Reviewing nanobody designs against a DUF433 domain-containing protein

The target is a DUF433 domain-containing protein from a Chloroflexota bacterium, and the sequence used may be just one domain of it.

Target sequence: MPSGNQRPEFLTEHPHIIRLQGVHGGRPIVRGTGVSVQTIVALFKQNVSPEQIVEDYDGDLTFAQVYDALSYYYDHPGEIDQYLEENRAALEQGWQPPVSS

The site combines helical surfaces, around the target's Thr39, Leu43, Tyr57 and Leu91, with loops carrying its His24, Ser36, Asp60 and Trp95. The binder is a 125-residue nanobody that meets this site mostly through CDR3, its third hypervariable loop. Numbering runs sequentially along each chain and follows no antibody scheme.

Starting nanobody: QVQLVESGGGSVQAGGSLRLSCAASGQTLSKYNMGWFRQAPGKEREGVAALVRRTGTIYYADSVKGRFTVSLDNAKNTVYLQMNSLKPEDTALYYCAAIHERVPNFVGEDEFDYWGQGTQVTVSA

Co-folded model of the target and the binder:
Amino acid sequence: MPSGNQRPEFLTEHPHIIRLQGVHGGRPIVRGTGVSVQTIVALFKQNVSPEQIVEDYDGDLTFAQVYDALSYYYDHPGEIDQYLEENRAALEQGWQPPVSS
Amino acid sequence: QVQLVESGGGSVQAGGSLRLSCAASGQTLSKYNMGWFRQAPGKEREGVAALVRRTGTIYYADSVKGRFTVSLDNAKNTVYLQMNSLKPEDTALYYCAAIHERVPNFVGEDEFDYWGQGTQVTVSA
């Protein structure tokens, strides 16, 4: 999957959160990175603090980006929770190629 | 940020073997779960194998189970895909991908954050 650079950005009302066509299946990502909102939310739900997330990404994410992703989640919990449930259900059924959203 | 570069692709006759490498730079692979994916011409990209970093568990697609093996070299910050008993159906562009090791559920390509550019594998009859 190519990283977005000439791909149209679809903005959200969250300044650090966008969608790129063909990236993560159009799921929301942190602008300027390859990191999805669902990744940040999954980490947060595993009790990884925003401080630890920033530290783990070692310069790839700022506090503003992480908190904006969490803010997006609380504005759109059904959307993000559905992505996480799809991921969980697929894993519990074992590895299943080809990949589907 | 982590950058992933695949290598080791090429052409081989059916029954042959290849070993693909996915070298990481920018961050250590200890922070990531890893996946191998492939895309044959005219087909959607499909999962081939996945490595759960915390447990060392490796999942394989049914179509490659018993023929492909994932291994990791921490000193070289590289994950490998050993492909044995290759078939023409294995012809594809092969990608490695990574996601933070604490994400618990990672199966499809829509879950992985970082991707390599791919390396071509061609298996002739």
């Amino acid at each position: 999957m190519p990283s977005g650079n000439q791909r149209p950005e679809f903005l959200t009302e969250h300044p650090h959160i966008i969608r790129l066509q063909g990236v993560h299946g159009g799921r929301p990502i942190v602008r300027g990175t390859g990191v999805s909102v669902q990744t940040i939310v999954a980490l947060f739900k595993q009790n990884v603090s925003p401080e630890q997330i920033v530290e783990d990404y070692d310069g790839d994410l700022t506090f503003a980006q992480v908190y904006d992703a969490l803010s997006y989640y609380y504005d759109h919990p059904g959307e993000i929770d559905q992505y996480l449930e799809e991921n969980r259900a697929a894993l519990e059924q074992g590895w299943q190629p080809p990949v589907s959203s | 940020q982590v950058q992933l570069v695949e290598s080791g692709g090429g052409s081989v006759q059916a029954g042959g073997s290849l070993r693909l490498s996915c070298a990481a730079s920018g961050q250590t692979l200890s922070k990531y779960n890893m996946g191998w994916f492939r895309q044959a011409p005219g087909k959607e990209r499909e999962g081939v194998a996945a490595l759960v970093r915390r447990t060392g568990t490796i999942y394989y697609a049914d179509s490659v189970k018993g023929r492909f093996t994932v291994s990791l070299d921490n000193a070289k910050n590289t994950v490998y895909l050993q492909m044995n008993s290759l078939k023409p159906e294995d012809t594809a562009l092969y990608y490695c991908a990574a996601i933070h090791e604490r994400v618990p559920n990672f199966v499809g390509e829509d879950e992985f954050d970082y991707w390599g550019q791919g390396t071509q594998v061609t298996v002739s009859a």

All structures and outcomes here are computed predictions, and none has been checked by experiment. Each design is made from the running best, initially the starting nanobody, and is compared with it.

The first design combines p.Val103Phe and p.Asp113Phe in CDR3 and is expected to hurt. The binder's Val103 lies against the target's Ala42 and Leu43, while its Asp113 hydrogen-bonds to the target's His24, Ser36 and Thr39. Phenylalanine is bulkier than either and cannot make those side-chain bonds. The variant has no reliable placement, and the blame cannot be divided.

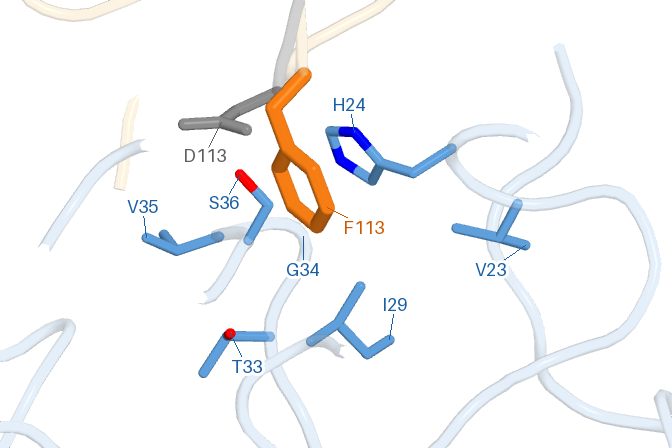
The p.Asp113Phe variant is laid onto the earlier pose near target His24, Gly34, Val35 and Ser36, with the old side chain gray, the new one orange and target residues blue. Dashes in these pictures mark polar contacts in a single prediction; a bond that most other predictions lack is treated as absent in the text.

With p.Val107Ala in CDR3, little change is expected. Valine touches the target's Ala90, Leu91 and Trp95. Alanine still reaches the first two and meets Trp95 through a backbone hydrogen bond, which may offset the smaller greasy surface. Valine stays.

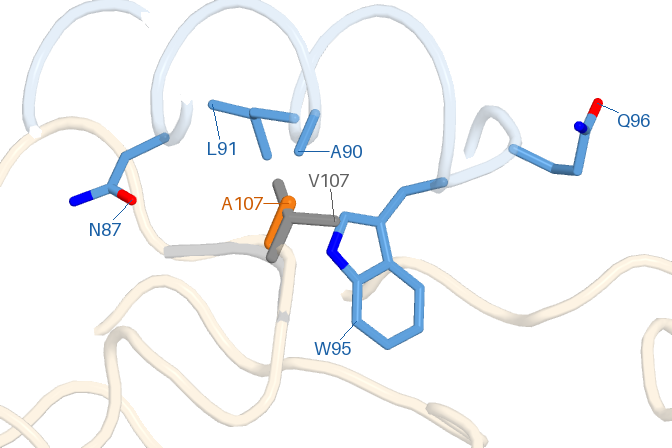
The p.Val107Ala mutation is shown with target Ala90, Leu91 and Trp95.

The CDR3 mutation p.Ile99Thr is expected to hurt badly. Isoleucine only grazes the target's Thr39, yet with the smaller, more polar threonine the complex cannot be modelled with confidence. So faint a contact does not explain this; isoleucine may instead support the loop's shape.

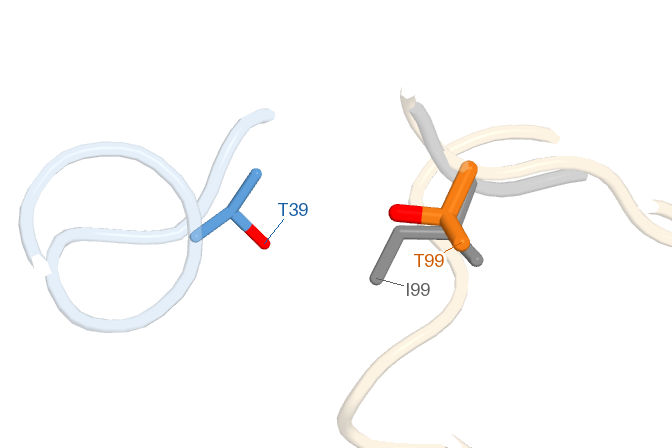
The p.Ile99Thr mutation is shown beside target Thr39.

On its own, p.Val103Leu is expected to hurt. Leucine keeps this CDR3 position hydrophobic but reaches further than valine, which already meets the target's Ala42 and Leu43. Crowding is a possible cause, though the variant's placement is too uncertain to show it.

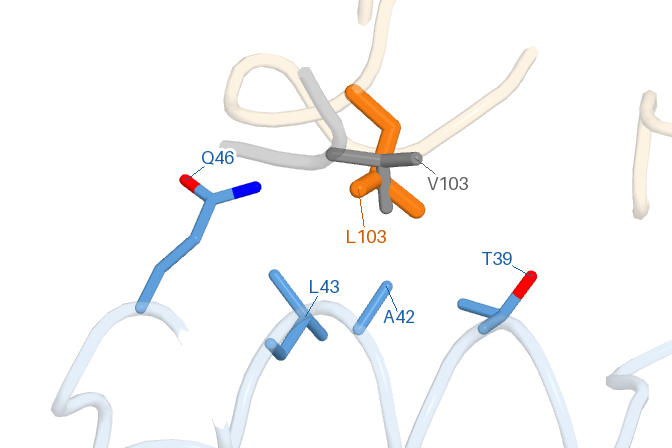
The p.Val103Leu mutation is shown with target Thr39, Ala42, Leu43 and Gln46.

At the end of CDR3, p.Tyr114His is expected to make little difference. Tyrosine rests against the target's Tyr57 and hydrogen-bonds to its Asp60, whereas histidine only brushes its Val35 and Tyr57. Those tyrosine contacts seem dispensable, although a new hydrogen bond from the binder's Glu111 to the target's Asn87 may compensate. Tyrosine is retained.

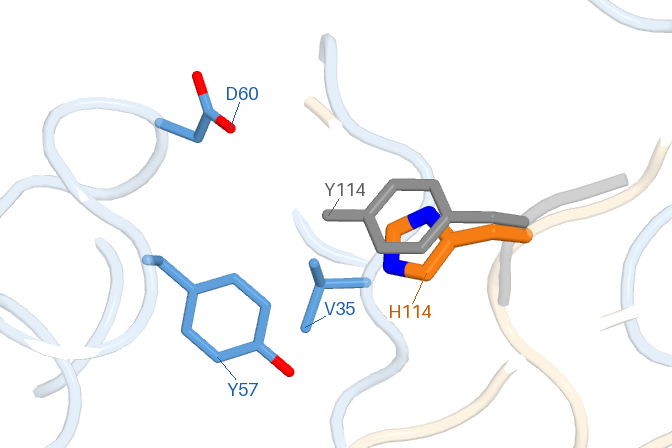
The p.Tyr114His mutation is shown with target Val35, Tyr57 and Asp60.

The design with p.Asn105Ile, in mid-CDR3, is expected neither to help nor to hurt. Asparagine contacts the target's Arg88 and Leu91, but isoleucine scarcely reaches Leu91, so its hydrophobic surface finds little use. Elsewhere, the binder's Lys31 trades a hydrogen bond to the backbone of the target's Asp56 for a salt bridge with that residue. The running best stands.

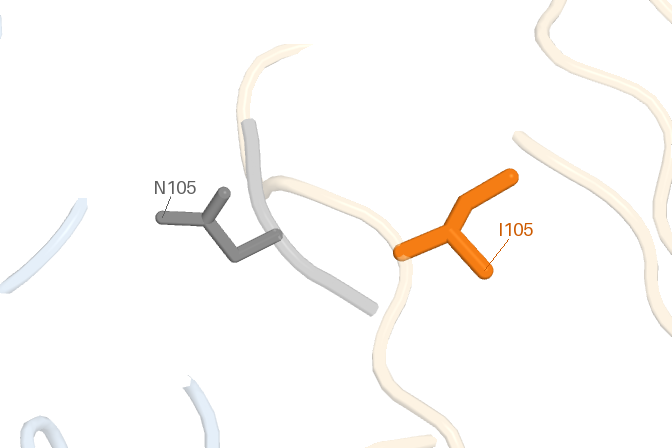
The p.Asn105Ile mutation is shown with the old binder laid onto the new pose and no target residue close enough to draw.

Pairing p.Phe106Trp with p.Tyr114Ser in CDR3 is expected to hurt severely. The binder's Phe106 has no stable contact with the target, and its Tyr114 meets the target's Tyr57 and Asp60. The variant yields no dependable pose. The larger tryptophan might disturb the loop, or serine might remove a useful ring, but the two are not separated.

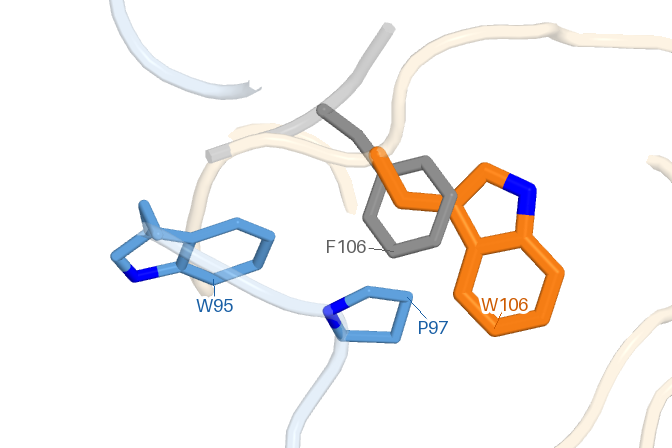
The p.Phe106Trp mutation is shown with target Trp95 and Pro97.

Together, p.Asn105Gly and p.Val107Leu in CDR3 are expected to leave things much as they are. Without a side chain, glycine keeps only faint contact with the target's Arg88 and Leu91. Leucine lies against the target's Leu91 and Trp95 but gives up valine's contact with Ala90. A loss and a gain could be cancelling, and the pair is not kept.

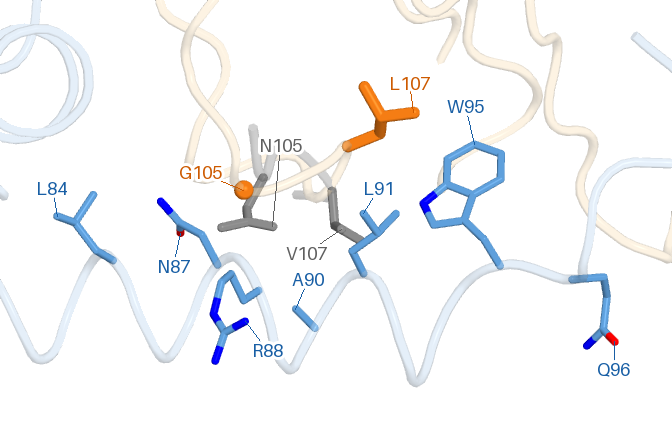
The p.Val107Leu and p.Asn105Gly mutations are shown with target Arg88, Ala90, Leu91 and Trp95.

The CDR3 pair p.Asn105Ser and p.Asp110His is expected to help. Serine leaves asparagine's contacts with the target's Arg88 and Leu91 and hydrogen-bonds to the backbone of its Asn87, a job suited to a short hydroxyl side chain. Histidine preserves aspartate's hydrogen bonds with the target's His24, Gly25 and Gln38, and its ring adds packing against Gly25 and Arg27. Either mutation could supply the gain, and both enter the running best.

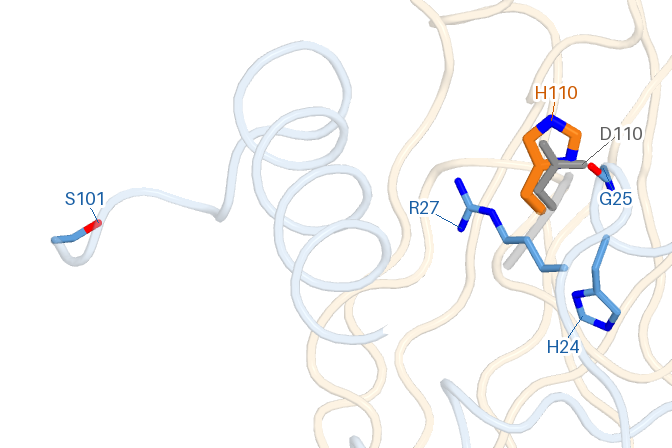
The p.Asp110His mutation is shown with target His24, Gly25 and Arg27.

In this new background, p.Val103Leu is expected to hurt. Leucine keeps valine's contacts with the target's Ala42 and Leu43 and adds Thr39, but the binder's neighbouring Arg102 and Pro104 both lose the target's Gln46. The binder's Ala50 also parts from the target's Trp95. The longer side chain seems to nudge the loop out of place.

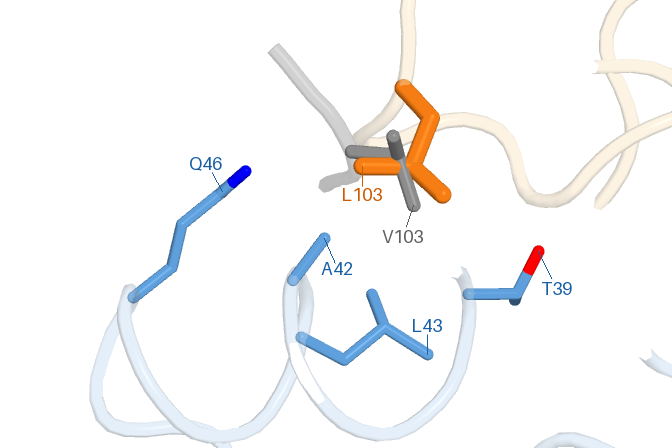
The p.Val103Leu mutation is shown among target Thr39, Ala42, Leu43 and Gln46.

Changing CDR3 with p.Glu111Ala is expected to help. Alanine touches the target's Asn87 just as glutamate does, and the binder's Ser105 gains contact with the target's Arg88, though contacts with the target's Asp60 and Ala90 are lost elsewhere. Glutamate has no salt bridge here, so removing it may spare the cost of partly burying a charge. Alanine is carried forward.

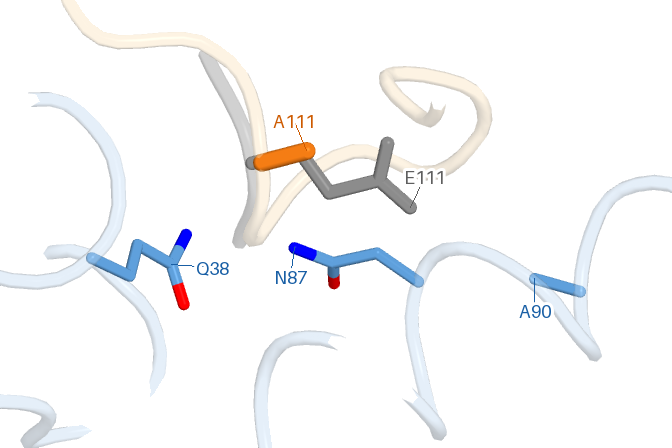
The p.Glu111Ala mutation is shown with target Gln38, Asn87 and Ala90.

Now made alone, p.Val107Leu is expected to help. Both side chains meet the target's Leu91 and Trp95, but leucine plausibly covers this hydrophobic patch more fully. In CDR1, the binder's Gln27 also regains its hydrogen bond to the target's Asp60. The earlier neutral result with leucine involved Gly105 and a different background, either of which could have masked a benefit. Leucine joins the running best.

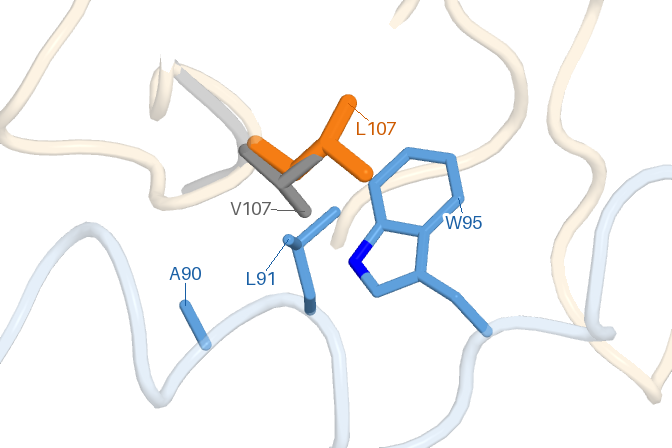
The p.Val107Leu mutation is shown with target Ala90, Leu91 and Trp95.

Combining p.Val103Leu with p.Phe106Tyr in CDR3 is expected to hurt greatly. Leucine again adds the target's Thr39 while the binder's Pro104 loses Gln46. Tyrosine, unlike phenylalanine, settles against the target's Leu91, Trp95 and Pro98, but the binder's Leu107 loses Trp95, suggesting that they compete for it. The drop exceeds those seen with Leu103 alone, so tyrosine probably adds to the damage.

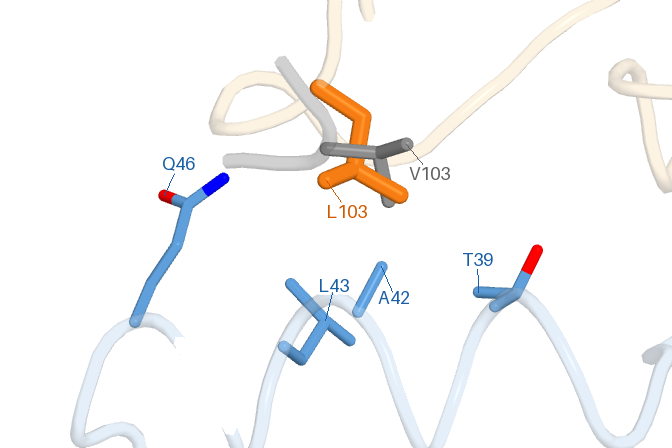
The p.Val103Leu mutation is shown near target Thr39, Ala42, Leu43 and Gln46.

In CDR2, p.Ile58Val is expected to have little effect. Isoleucine just skims the target's Pro98, and the shorter valine makes no lasting contact. This position at the rim appears to contribute little, and isoleucine remains.

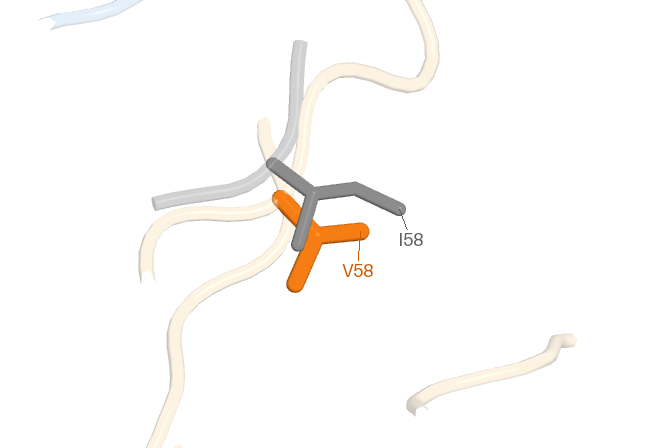
The p.Ile58Val mutation is shown with no target residue near enough to draw.

A design with p.Ala50Tyr in CDR2 and p.His100Met in CDR3 is expected to hurt badly. Tyrosine touches the target's Trp95, as alanine does, but needs much more room. Methionine retains histidine's packing against the target's Leu43, Asp56 and Tyr57, without the hydrogen bond to Asp56. Crowding, the missing bond or both could be responsible.

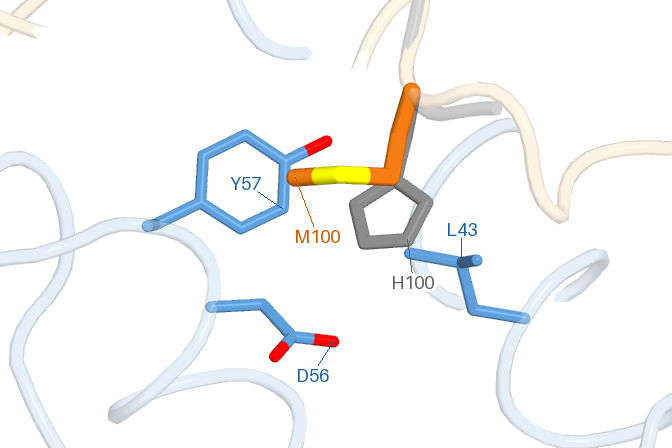
The p.His100Met mutation is shown with target Leu43, Asp56 and Tyr57.

Applied alone to the current running best, p.Val103Leu is expected to hurt. Leucine adds the target's Thr39 to valine's Ala42 and Leu43, while the binder's Pro104 loses the target's Gln46 and its Ser105 loses Arg88. A new salt bridge between the binder's Lys31 and the target's Asp58 does not rescue it. The recurring loss at Gln46 suggests that the compact valine seats the loop better.

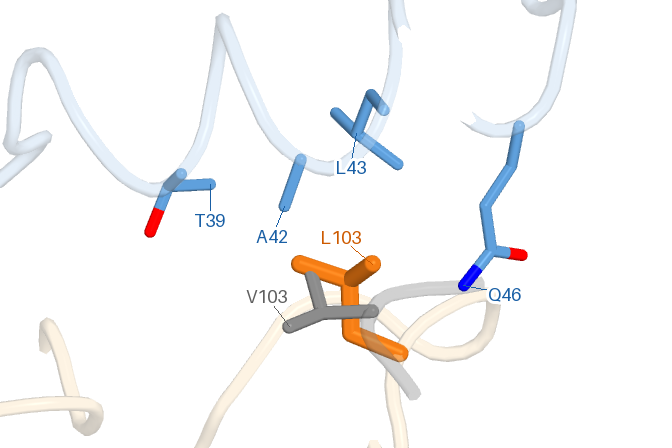
The p.Val103Leu mutation is shown alongside target Thr39, Ala42, Leu43 and Gln46.

With p.Ala50Leu in CDR2 and p.Asp113Tyr in CDR3, the design is expected to hurt severely. The binder shifts on the target, and leucine meets the target's Pro97 where alanine met Trp95. Tyrosine lies against the target's Thr33, Val35, Tyr57 and Asp60, abandoning aspartate's hydrogen bonds to His24, Ser36 and Thr39. A large ring probably cannot fit that polar niche, though leucine may share the blame.

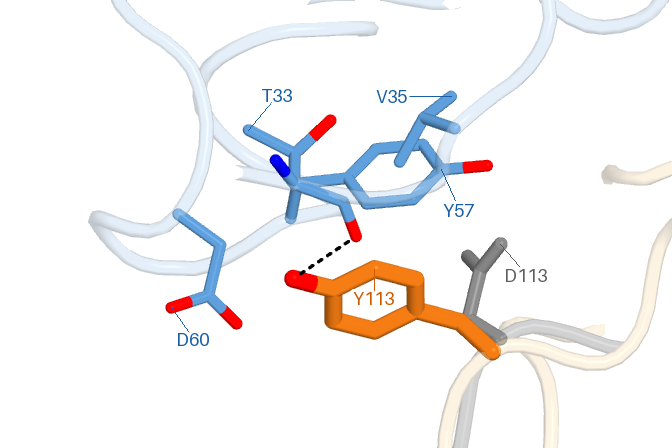
The p.Asp113Tyr mutation is shown with target Thr33, Val35, Tyr57 and Asp60, the old binder being laid onto the new pose.

The CDR3 mutation p.Ile99Leu is expected to hurt. Leucine meets the target's Thr39 more firmly than isoleucine, but the binder's His110 loses its packing against the target's Gly25. Since threonine also fares poorly here, the loop may need isoleucine's particular combination of hydrophobic bulk and branching close to the backbone.

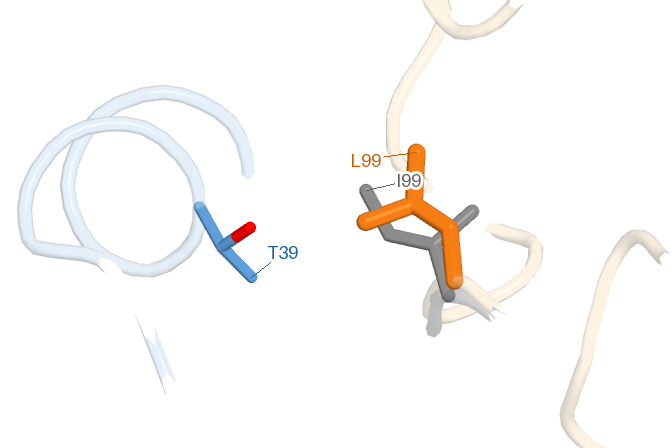
The p.Ile99Leu mutation is shown next to target Thr39.

Making p.Asp113Gly and p.Tyr114Asp together in CDR3 is expected to hurt greatly. Glycine loses the hydrogen bonds to the target's His24, Ser36 and Thr39, staying only loosely near His24 and Gly34. The new aspartate gives up tyrosine's contact with the target's Tyr57 and finds no steady partner. Moving the charge one position along apparently cannot replace the network, although neither mutation is isolated.

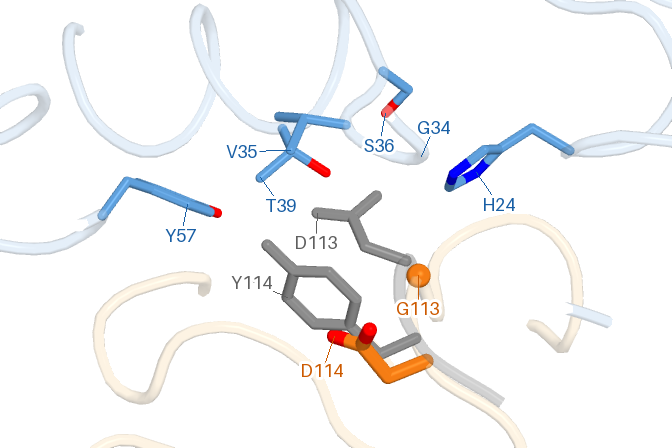
The p.Asp113Gly and p.Tyr114Asp mutations are shown with target His24, Ser36, Thr39 and Tyr57.

The best design overall carries p.Asn105Ser, p.Val107Leu, p.Asp110His and p.Glu111Ala, all in CDR3. It is predicted to be far better than the start, with a confidently modelled interface.

Best nanobody: QVQLVESGGGSVQAGGSLRLSCAASGQTLSKYNMGWFRQAPGKEREGVAALVRRTGTIYYADSVKGRFTVSLDNAKNTVYLQMNSLKPEDTALYYCAAIHERVPSFLGEHAFDYWGQGTQVTVSA

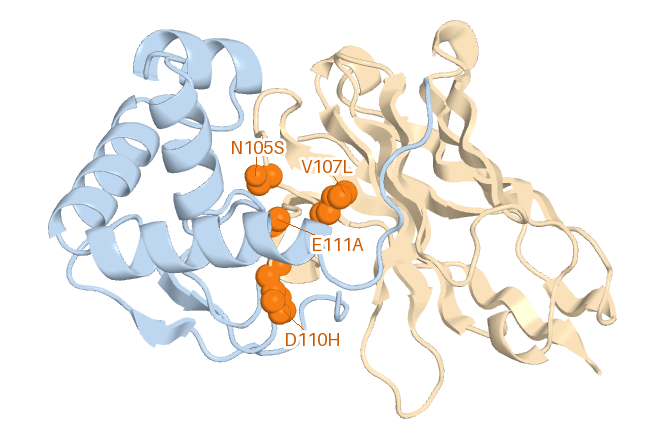
The whole final complex is shown with the target pale blue, the binder pale orange and the side chains that differ from the start as orange spheres.

The predictions favor a binder whose CDR3 joins polar anchors to closely fitted hydrophobic side chains. The binder's Asp113 bonds to the target's His24, Ser36 and Thr39, and its His100 to the target's Asp56. Both look worth keeping, although each was replaced only alongside another mutation. The target's Ala42 and Leu43 are best met by a compact valine at binder position 103, and its Leu91 and Trp95 by leucine at 107. Near the target's Asn87, the predictions favor a small, uncharged alanine at binder position 111. The binder's Ser105 and His110 are favored as a pair, with the histidine against the target loop from His24 to Arg27, and its Ile99 is best left alone.

The predictions argue against enlarging binder position 103 and, less directly, against added bulk at 50 or 106, a ring or glycine at 113, and serine or aspartate at 114. An extra contact is a poor guide here, since several designs that gain one lose contacts nearby and are predicted to fare worse.